# Minibinder design against thioredoxin-1

The target was thioredoxin-1 from Nostocales.

Target sequence: MLSVNERTFTQEVLESSVPVLVNFEAPWCGLCRIIHPLLLQFQAECGDELKLVGVNADQNFKLSNTYRLKSLPTLLLIEKGIVKQRLEGFPGKDDLRQALEAIKFTYTSHEKIDIAGVRGQGAGGKNYSNHN

Starting binder sequence: DEDFEGLLRNFRIFMRQRSGYKDIGRKYYRAIEALARKYERTGDEKYLEKAKALRAQLVKEVVRLAEAQ

The two are predicted to dock like this:
Amino acid sequence: MLSVNERTFTQEVLESSVPVLVNFEAPWCGLCRIIHPLLLQFQAECGDELKLVGVNADQNFKLSNTYRLKSLPTLLLIEKGIVKQRLEGFPGKDDLRQALEAIKFTYTSHEKIDIAGVRGQGAGGKNYSNHN
Amino acid sequence: DEDFEGLLRNFRIFMRQRSGYKDIGRKYYRAIEALARKYERTGDEKYLEKAKALRAQLVKEVVRLAEAQ
């Protein structure tokens, strides 16, 4: 997972040619550690169609203020410099997993090949906080 | 002053989410707040640097305790 700071955020996130999932985290955050393997798996599944970056909120105070962080982890899906989704306050990794699957379906051409020849459930609904 | 705003924001998140470390967190928070007041009265950057050092010390301690299982 690429580490991004206040000096590289514009180039790596705001000016990215693909959607970027930004994971705000901190060393003291237990849930941040628990979800890290899930995020790495998600990154591998998305390939070059979606970028995953990490930001240490404790070393990037201006970014923490800009995005009004209220809890960690907070994940922002940013496309063309605009926050499209905000994932925060989830109790565990299973809630995050469902949201990540919806993002993958929406923003990548990753195939869900079903042996039965019928499209699987990859066309499931998008689950975001319904506001922003 | 912006550095203090961000430091305090993230500190409040820490205290809310790490209730097992709340007592040590409050001690550091009060010390950092006192340094912020001294900085506001004097403009002396040593108080900001000391506040950053205290925060770094707390983060290091919490990470060490969490890694002990």

All structures and outcomes described here were computed, and none was measured in an experiment.

## D3E

Asp3, in the binder's first helix, only grazed the target's Phe61. Replacing it with glutamate was predicted to improve binding, and this design became the template, the best so far and the base for the next change. Glu3 packed against the target's Phe61 and Lys62, while binder Gln17 gained contact with target Trp28. The closer fit of Glu3 may have helped.

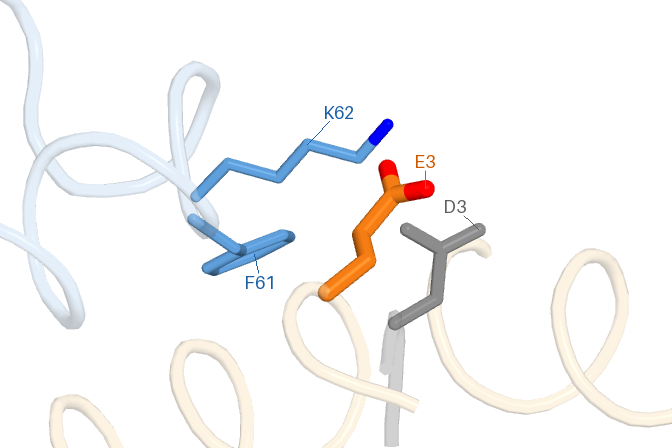
D3E beside the target's Phe61 and Lys62, with the old side chain in gray, the new one in orange and target residues in blue. Throughout, dashed lines are the polar contacts of just the one model drawn; the text follows the consensus of the predictions, so the two can differ.

## Q17K

Gln17, in the loop after the binder's first helix, lay against the target's Trp28 and Ser71 and hydrogen-bonded to the backbone of Leu72. Lysine here was predicted to impair binding severely, so Gln17 stayed. The complex could not be modelled with confidence. An added positive charge may be unwelcome in this spot, between the binder's own Arg16 and Arg18.

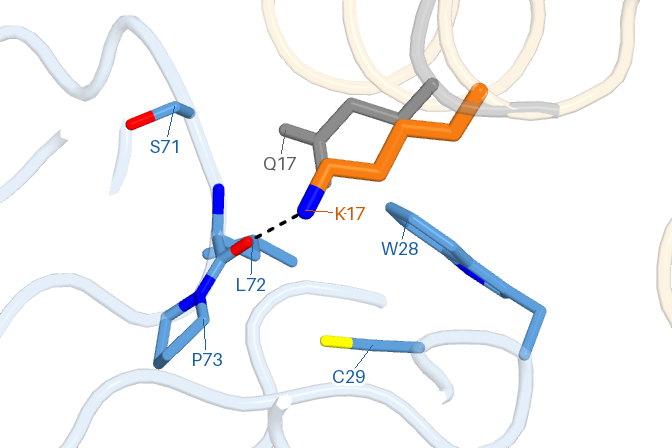
Q17K with the target's Trp28, Ser71 and Leu72.

## E67R

Glu67, near the end of the binder's third helix, had no lasting contact with the target. Reversing its charge with arginine left predicted binding about the same, and the template was unchanged. Arg67 also stayed clear of the target, which probably explains why the charge mattered so little.

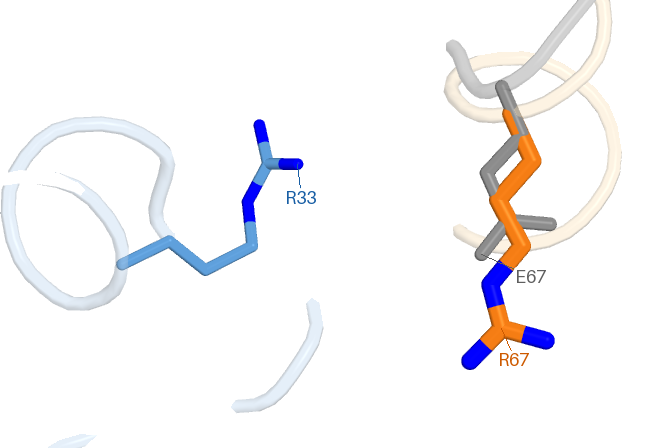
E67R with the target's Arg33.

## V59A

In the binder's third helix, Val59 rested on the target's Pro27 and Trp28. Trimming it to alanine made no clear difference to predicted binding, and the template kept valine. Ala59 lost that packing and only brushed target Asp58, suggesting that the valine's contacts contributed little.

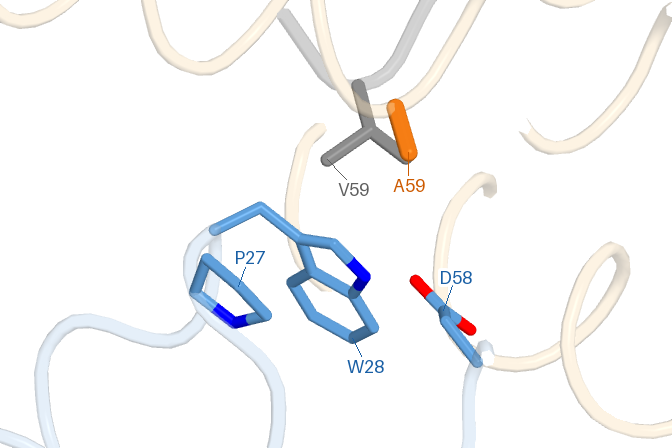
V59A with the target's Pro27, Trp28 and Asp58.

## R9Q

Arg9, in the binder's first helix, packed on the target's Arg68 and Leu69 and hydrogen-bonded to the Leu69 backbone, bringing its positive charge close to that of Arg68. With glutamine in its place, binding was predicted to hold steady, and the change was not adopted. Gln9 preserved the packing and the hydrogen bond without the charge. The repulsion between the arginines was apparently no great burden.

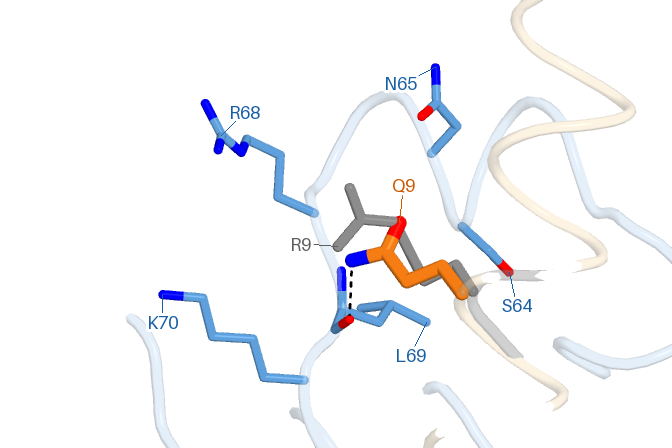
R9Q with the target's Arg68 and Leu69.

## E3Q

The template's Glu3 sat against the target's Phe61 and Lys62. Swapping it for glutamine, its neutral counterpart, was predicted to impair binding, so glutamate remained. Gln3 made only glancing contact with those residues and with target Glu6. The looser fit may have been the cost, and new packing of binder Glu2 on Lys62 evidently did not make up for it.

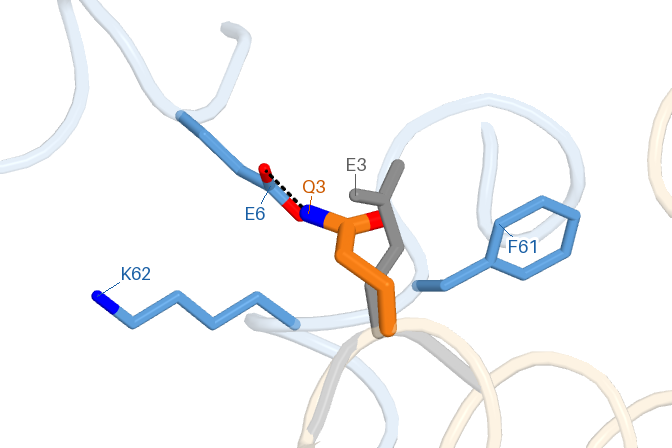
E3Q with the target's Glu6, Phe61 and Lys62.

## N10M

Asn10, in the binder's first helix, packed on the target's Ala57 and Phe61 and formed hydrogen bonds to Ser64 and the Ala57 backbone. Methionine was predicted to improve binding and was carried into the template. Met10 gave up both hydrogen bonds but packed against Ala57, Phe61, Ser64 and Leu72, while binder Ile13 and Gln17 lost contact with target Trp28. A long, flexible, nonpolar side chain probably suited this largely hydrophobic patch better than a short amide.

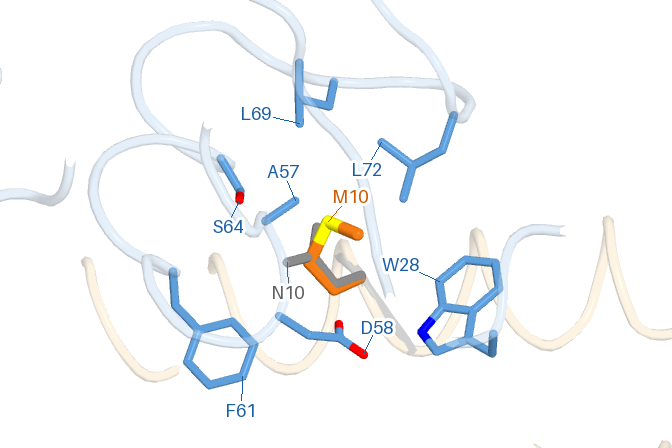
N10M among the target's Ala57, Phe61, Ser64 and Leu72.

## Q17E/E33K

This design combined glutamate at binder position 17 with lysine at position 33. Gln17 had packed on the target's Ser71 and hydrogen-bonded to the Leu72 backbone, whereas Glu33, in the second helix, had no steady target contact. Together the changes were predicted to improve binding greatly, and both entered the template.

Glu17 traded the glutamine's contacts for packing on target Trp28, and Lys33 remained off the interface. Binder Met10 also reached Trp28, while Arg9 lost a hydrogen bond to target Asn65. Closer packing around the tryptophan may have contributed, but this design alone could not divide the credit between the changes.

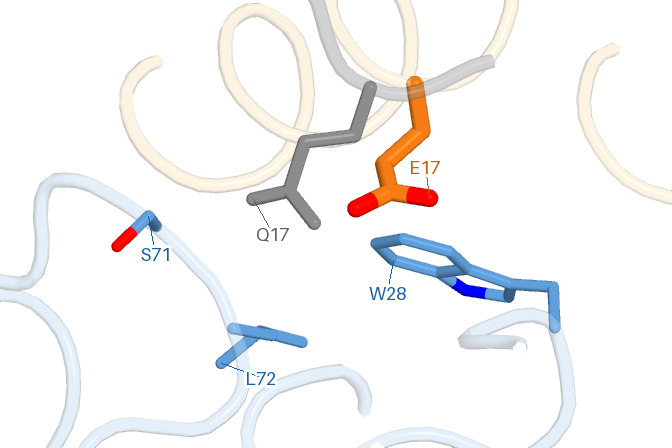
Q17E with the target's Trp28, Ser71 and Leu72.

## F14V

Phe14, in the binder's first helix, packed against the target's Trp28. A change to valine was predicted to impair binding sharply and was set aside. Val14 still touched the tryptophan, and binder Ile13 now did so too. Contact alone thus seemed insufficient: a small branched side chain probably could not replace the broad aromatic surface of phenylalanine.

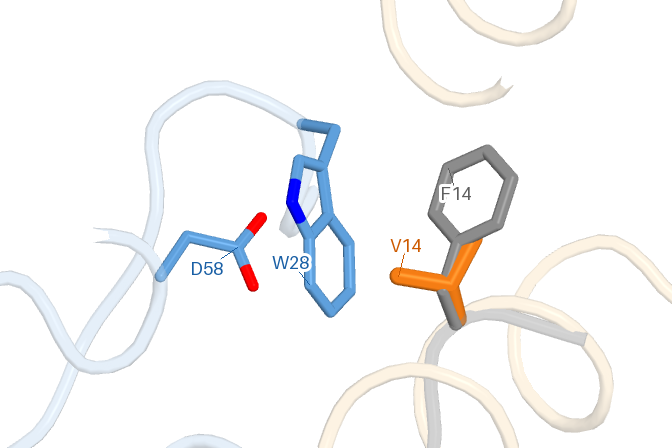
F14V with the target's Trp28 and Asp58.

## R55I

From the binder's third helix, Arg55 formed a salt bridge with the target's Asp58. Predicted binding was essentially unchanged with isoleucine there, and arginine stayed in the template. Ile55 could not pair with the aspartate and only skimmed target Phe61. The salt bridge therefore seemed to be worth little, as is common for charge pairs that compete with water.

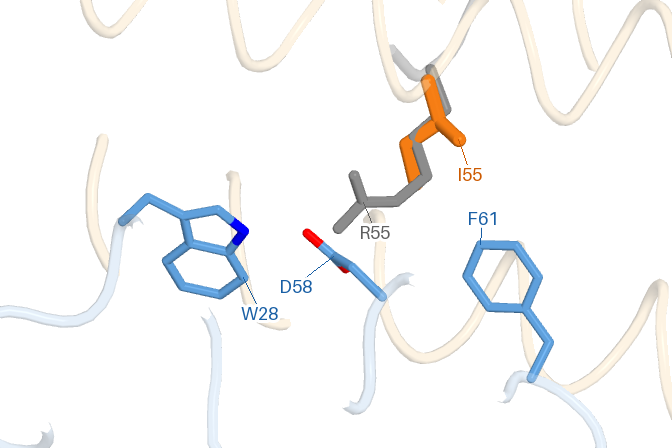
R55I with the target's Asp58 and Phe61.

## M10N

Binder Met10 now contacted the target's Trp28, Ala57, Phe61, Ser64 and Leu72. Restoring asparagine was predicted to impair binding heavily, so the template retained methionine. Asn10 recovered its hydrogen bonds to Ser64 and the Ala57 backbone and packed on Ala57 and Phe61, but it reached neither Trp28 nor Leu72. Binder Glu17 also came away from Trp28. Comparisons in both directions now suggested that filling this site mattered more than hydrogen bonding within it.

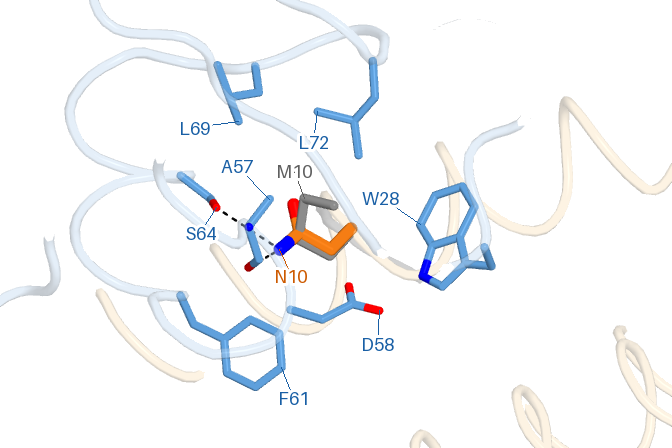
M10N among the target's Trp28, Ala57, Phe61, Ser64 and Leu72.

## E17Q

Binder Glu17, which lay against the target's Trp28, was returned to glutamine with Lys33 left in place. This was predicted to impair binding, and Glu17 was kept. Gln17 went back to packing on target Ser71 and hydrogen-bonding to the Leu72 backbone. Binder Met10 lost contact with Trp28, though Arg18 gained it.

This isolated a benefit of Glu17, without showing whether Lys33 had also helped. The order of glutamate, then glutamine, then lysine was consistent with a preference for negative charge, perhaps to offset the flanking binder arginines.

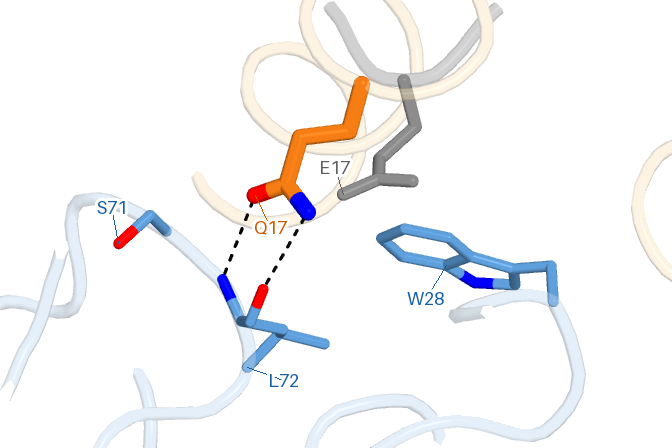
E17Q with the target's Trp28, Ser71 and Leu72.

## R9E

Binder Arg9 still packed on the target's Arg68 and Leu69 and hydrogen-bonded to the Leu69 backbone. Glutamate, opposite in charge to Arg68, was predicted neither to improve nor to impair binding appreciably, and the template stood. Glu9 formed no salt bridge and made only faint contact with target Leu69 and Lys70. Elsewhere, binder Ile13 gained contact with target Trp28, and Glu3 lost its packing on Phe61. With positive, neutral and negative side chains faring alike, position 9 appeared permissive.

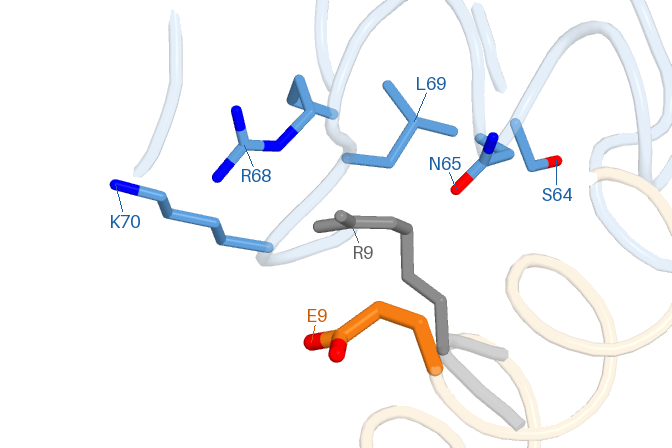
R9E with the target's Arg68, Leu69 and Lys70.

## F14K

Binder Phe14, the aromatic partner of the target's Trp28, was changed to lysine. The design was predicted to impair binding drastically and was dropped. No reliable arrangement of the complex emerged, so its contacts could not be read. Although lysine can lie against a tryptophan ring, this result and the valine one both pointed to a need for a large nonpolar surface here.

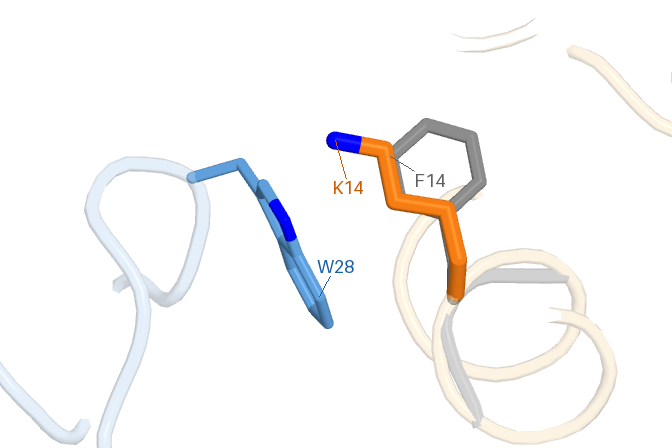
F14K with the target's Trp28.

## R55Y

Binder Arg55, still salt-bridged to the target's Asp58, was replaced with tyrosine. The change was predicted to improve binding, and the design became the template. Tyr55 hydrogen-bonded to Asp58 and packed against both it and target Phe61, while binder Glu17 lost its packing on Trp28. Tyrosine probably succeeded by combining a polar partner for the aspartate with a ring for the phenylalanine, which neither arginine nor isoleucine had offered.

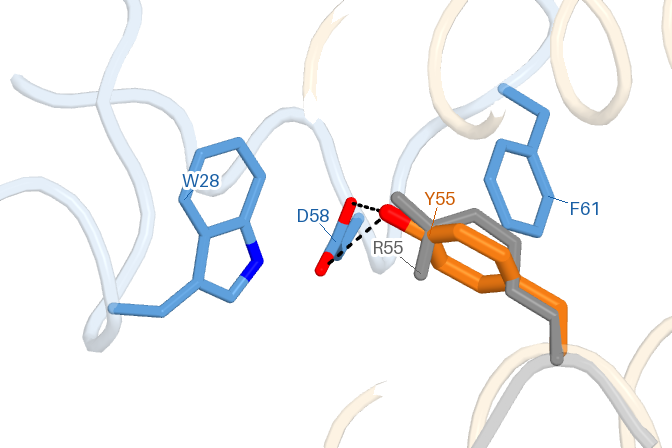
R55Y with the target's Asp58 and Phe61.

## E3R

Binder Glu3, packed on the target's Phe61 and Lys62, had its charge reversed with arginine. Binding was predicted to stay much as it was, and the template kept glutamate. Arg3 touched both residues only lightly, but neighbouring binder Glu2 formed a salt bridge with Lys62. That may have compensated for the looser fit. A simple need for negative charge at position 3 could not explain why arginine was tolerated when glutamine was not.

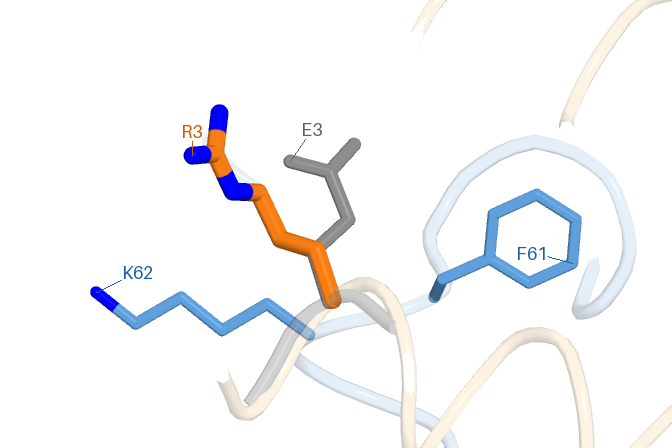
E3R with the target's Phe61 and Lys62.

## R16K

At the end of the binder's first helix, Arg16 hydrogen-bonded to the backbone of the target's Lys70. Substituting lysine had little effect on predicted binding and was not carried forward. Lys16 made no persistent target contact, so the hydrogen bond appeared dispensable.

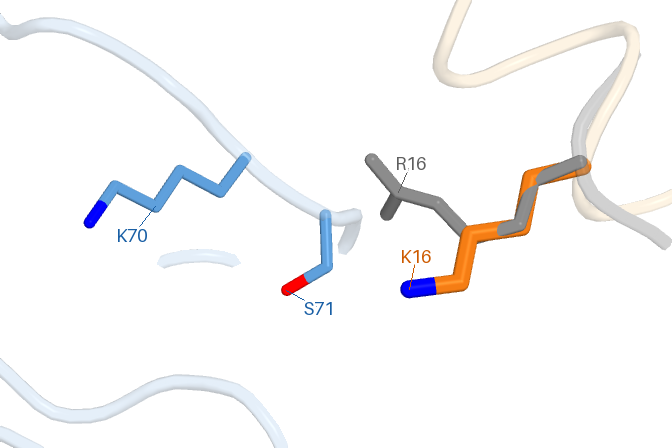
R16K with the target's Lys70 and Ser71.

## G6S

Gly6, in the binder's first helix, made only slight contact with the target's Phe61 and Asn65. Serine at this position was predicted to impair binding markedly, and glycine was retained. Ser6 hydrogen-bonded to the Phe61 backbone and packed on Asn65, and binder Glu17 regained contact with target Trp28. These added contacts did not explain the loss. Possibly the helices approach so closely here that even a small side chain disturbs their fit.

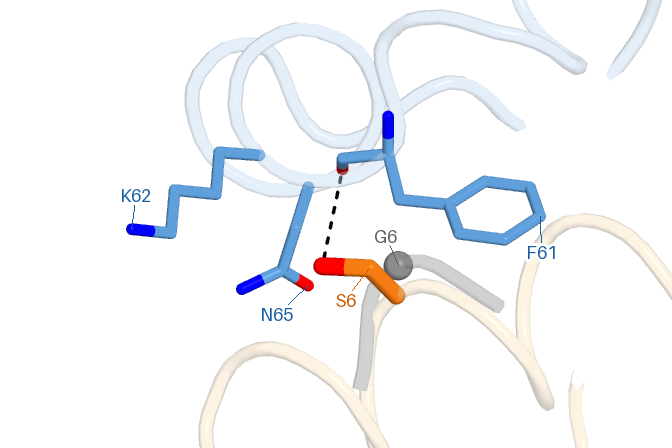
G6S with the target's Phe61, Lys62 and Asn65.

## E2S

Near the binder's N terminus, Glu2 loosely touched the target's Phe61, Lys62, Asn65 and Thr66. Serine left predicted binding roughly level, so the template did not change. Ser2 grazed the same residues apart from Thr66, and binder Glu17 again packed on target Trp28. Position 2 was probably too peripheral for this change to matter.

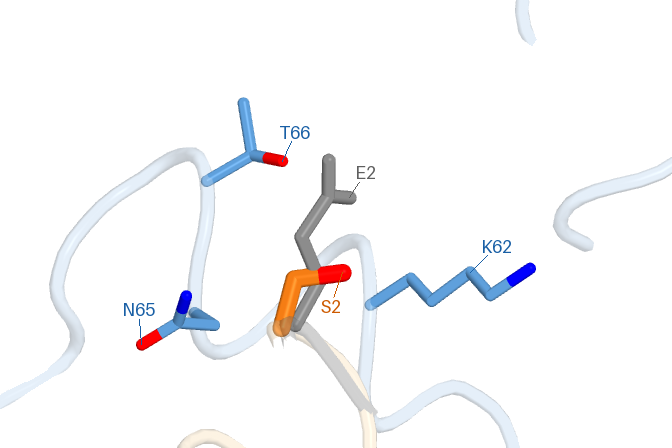
E2S with the target's Lys62, Asn65 and Thr66.

## The best design

The best design carried D3E/N10M/Q17E/E33K/R55Y. Its interface was modelled with confidence, and it was predicted to improve binding greatly over the starting design.

Final binder sequence: DEEFEGLLRMFRIFMRERSGYKDIGRKYYRAIKALARKYERTGDEKYLEKAKALYAQLVKEVVRLAEAQ

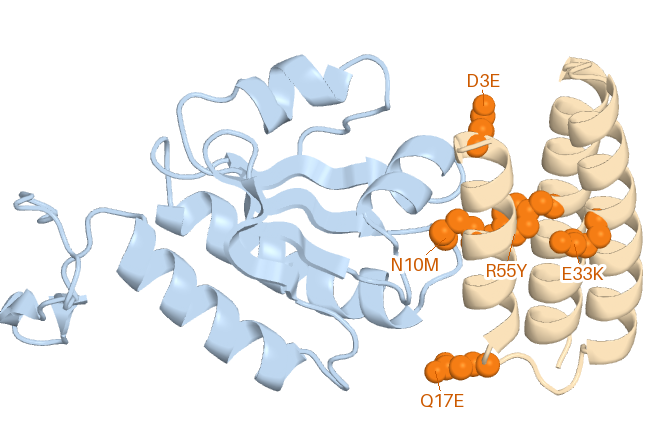
The whole final complex, with the target in pale blue, the binder in pale orange and the side chains that differ from the start as orange spheres.

## What the target wants from a binder

The predictions favored nonpolar packing around the target's Trp28 and Phe61. At binder position 10, they preferred methionine, which spanned both rings and reached Leu72. Position 14 did best with aromatic phenylalanine against Trp28, and position 55 with tyrosine, which served both Asp58 and Phe61. Binder Leu7 and Lys52 also packed on Phe61, and Ile13 on target Leu69, Lys70 and Ser71, but these positions were not varied.

Glutamate was favored at binder position 17, although its contact with Trp28 came and went. At position 3, glutamate did better than aspartate or glutamine and about as well as arginine. Positions 2, 9, 16, 59 and 67 tolerated the changes tried.

The predictions argued most strongly against valine or lysine at binder position 14, lysine at 17, asparagine at 10 and serine in place of Gly6. Extra hydrogen bonds were no guarantee of better predicted binding, particularly when they came at the expense of hydrophobic packing.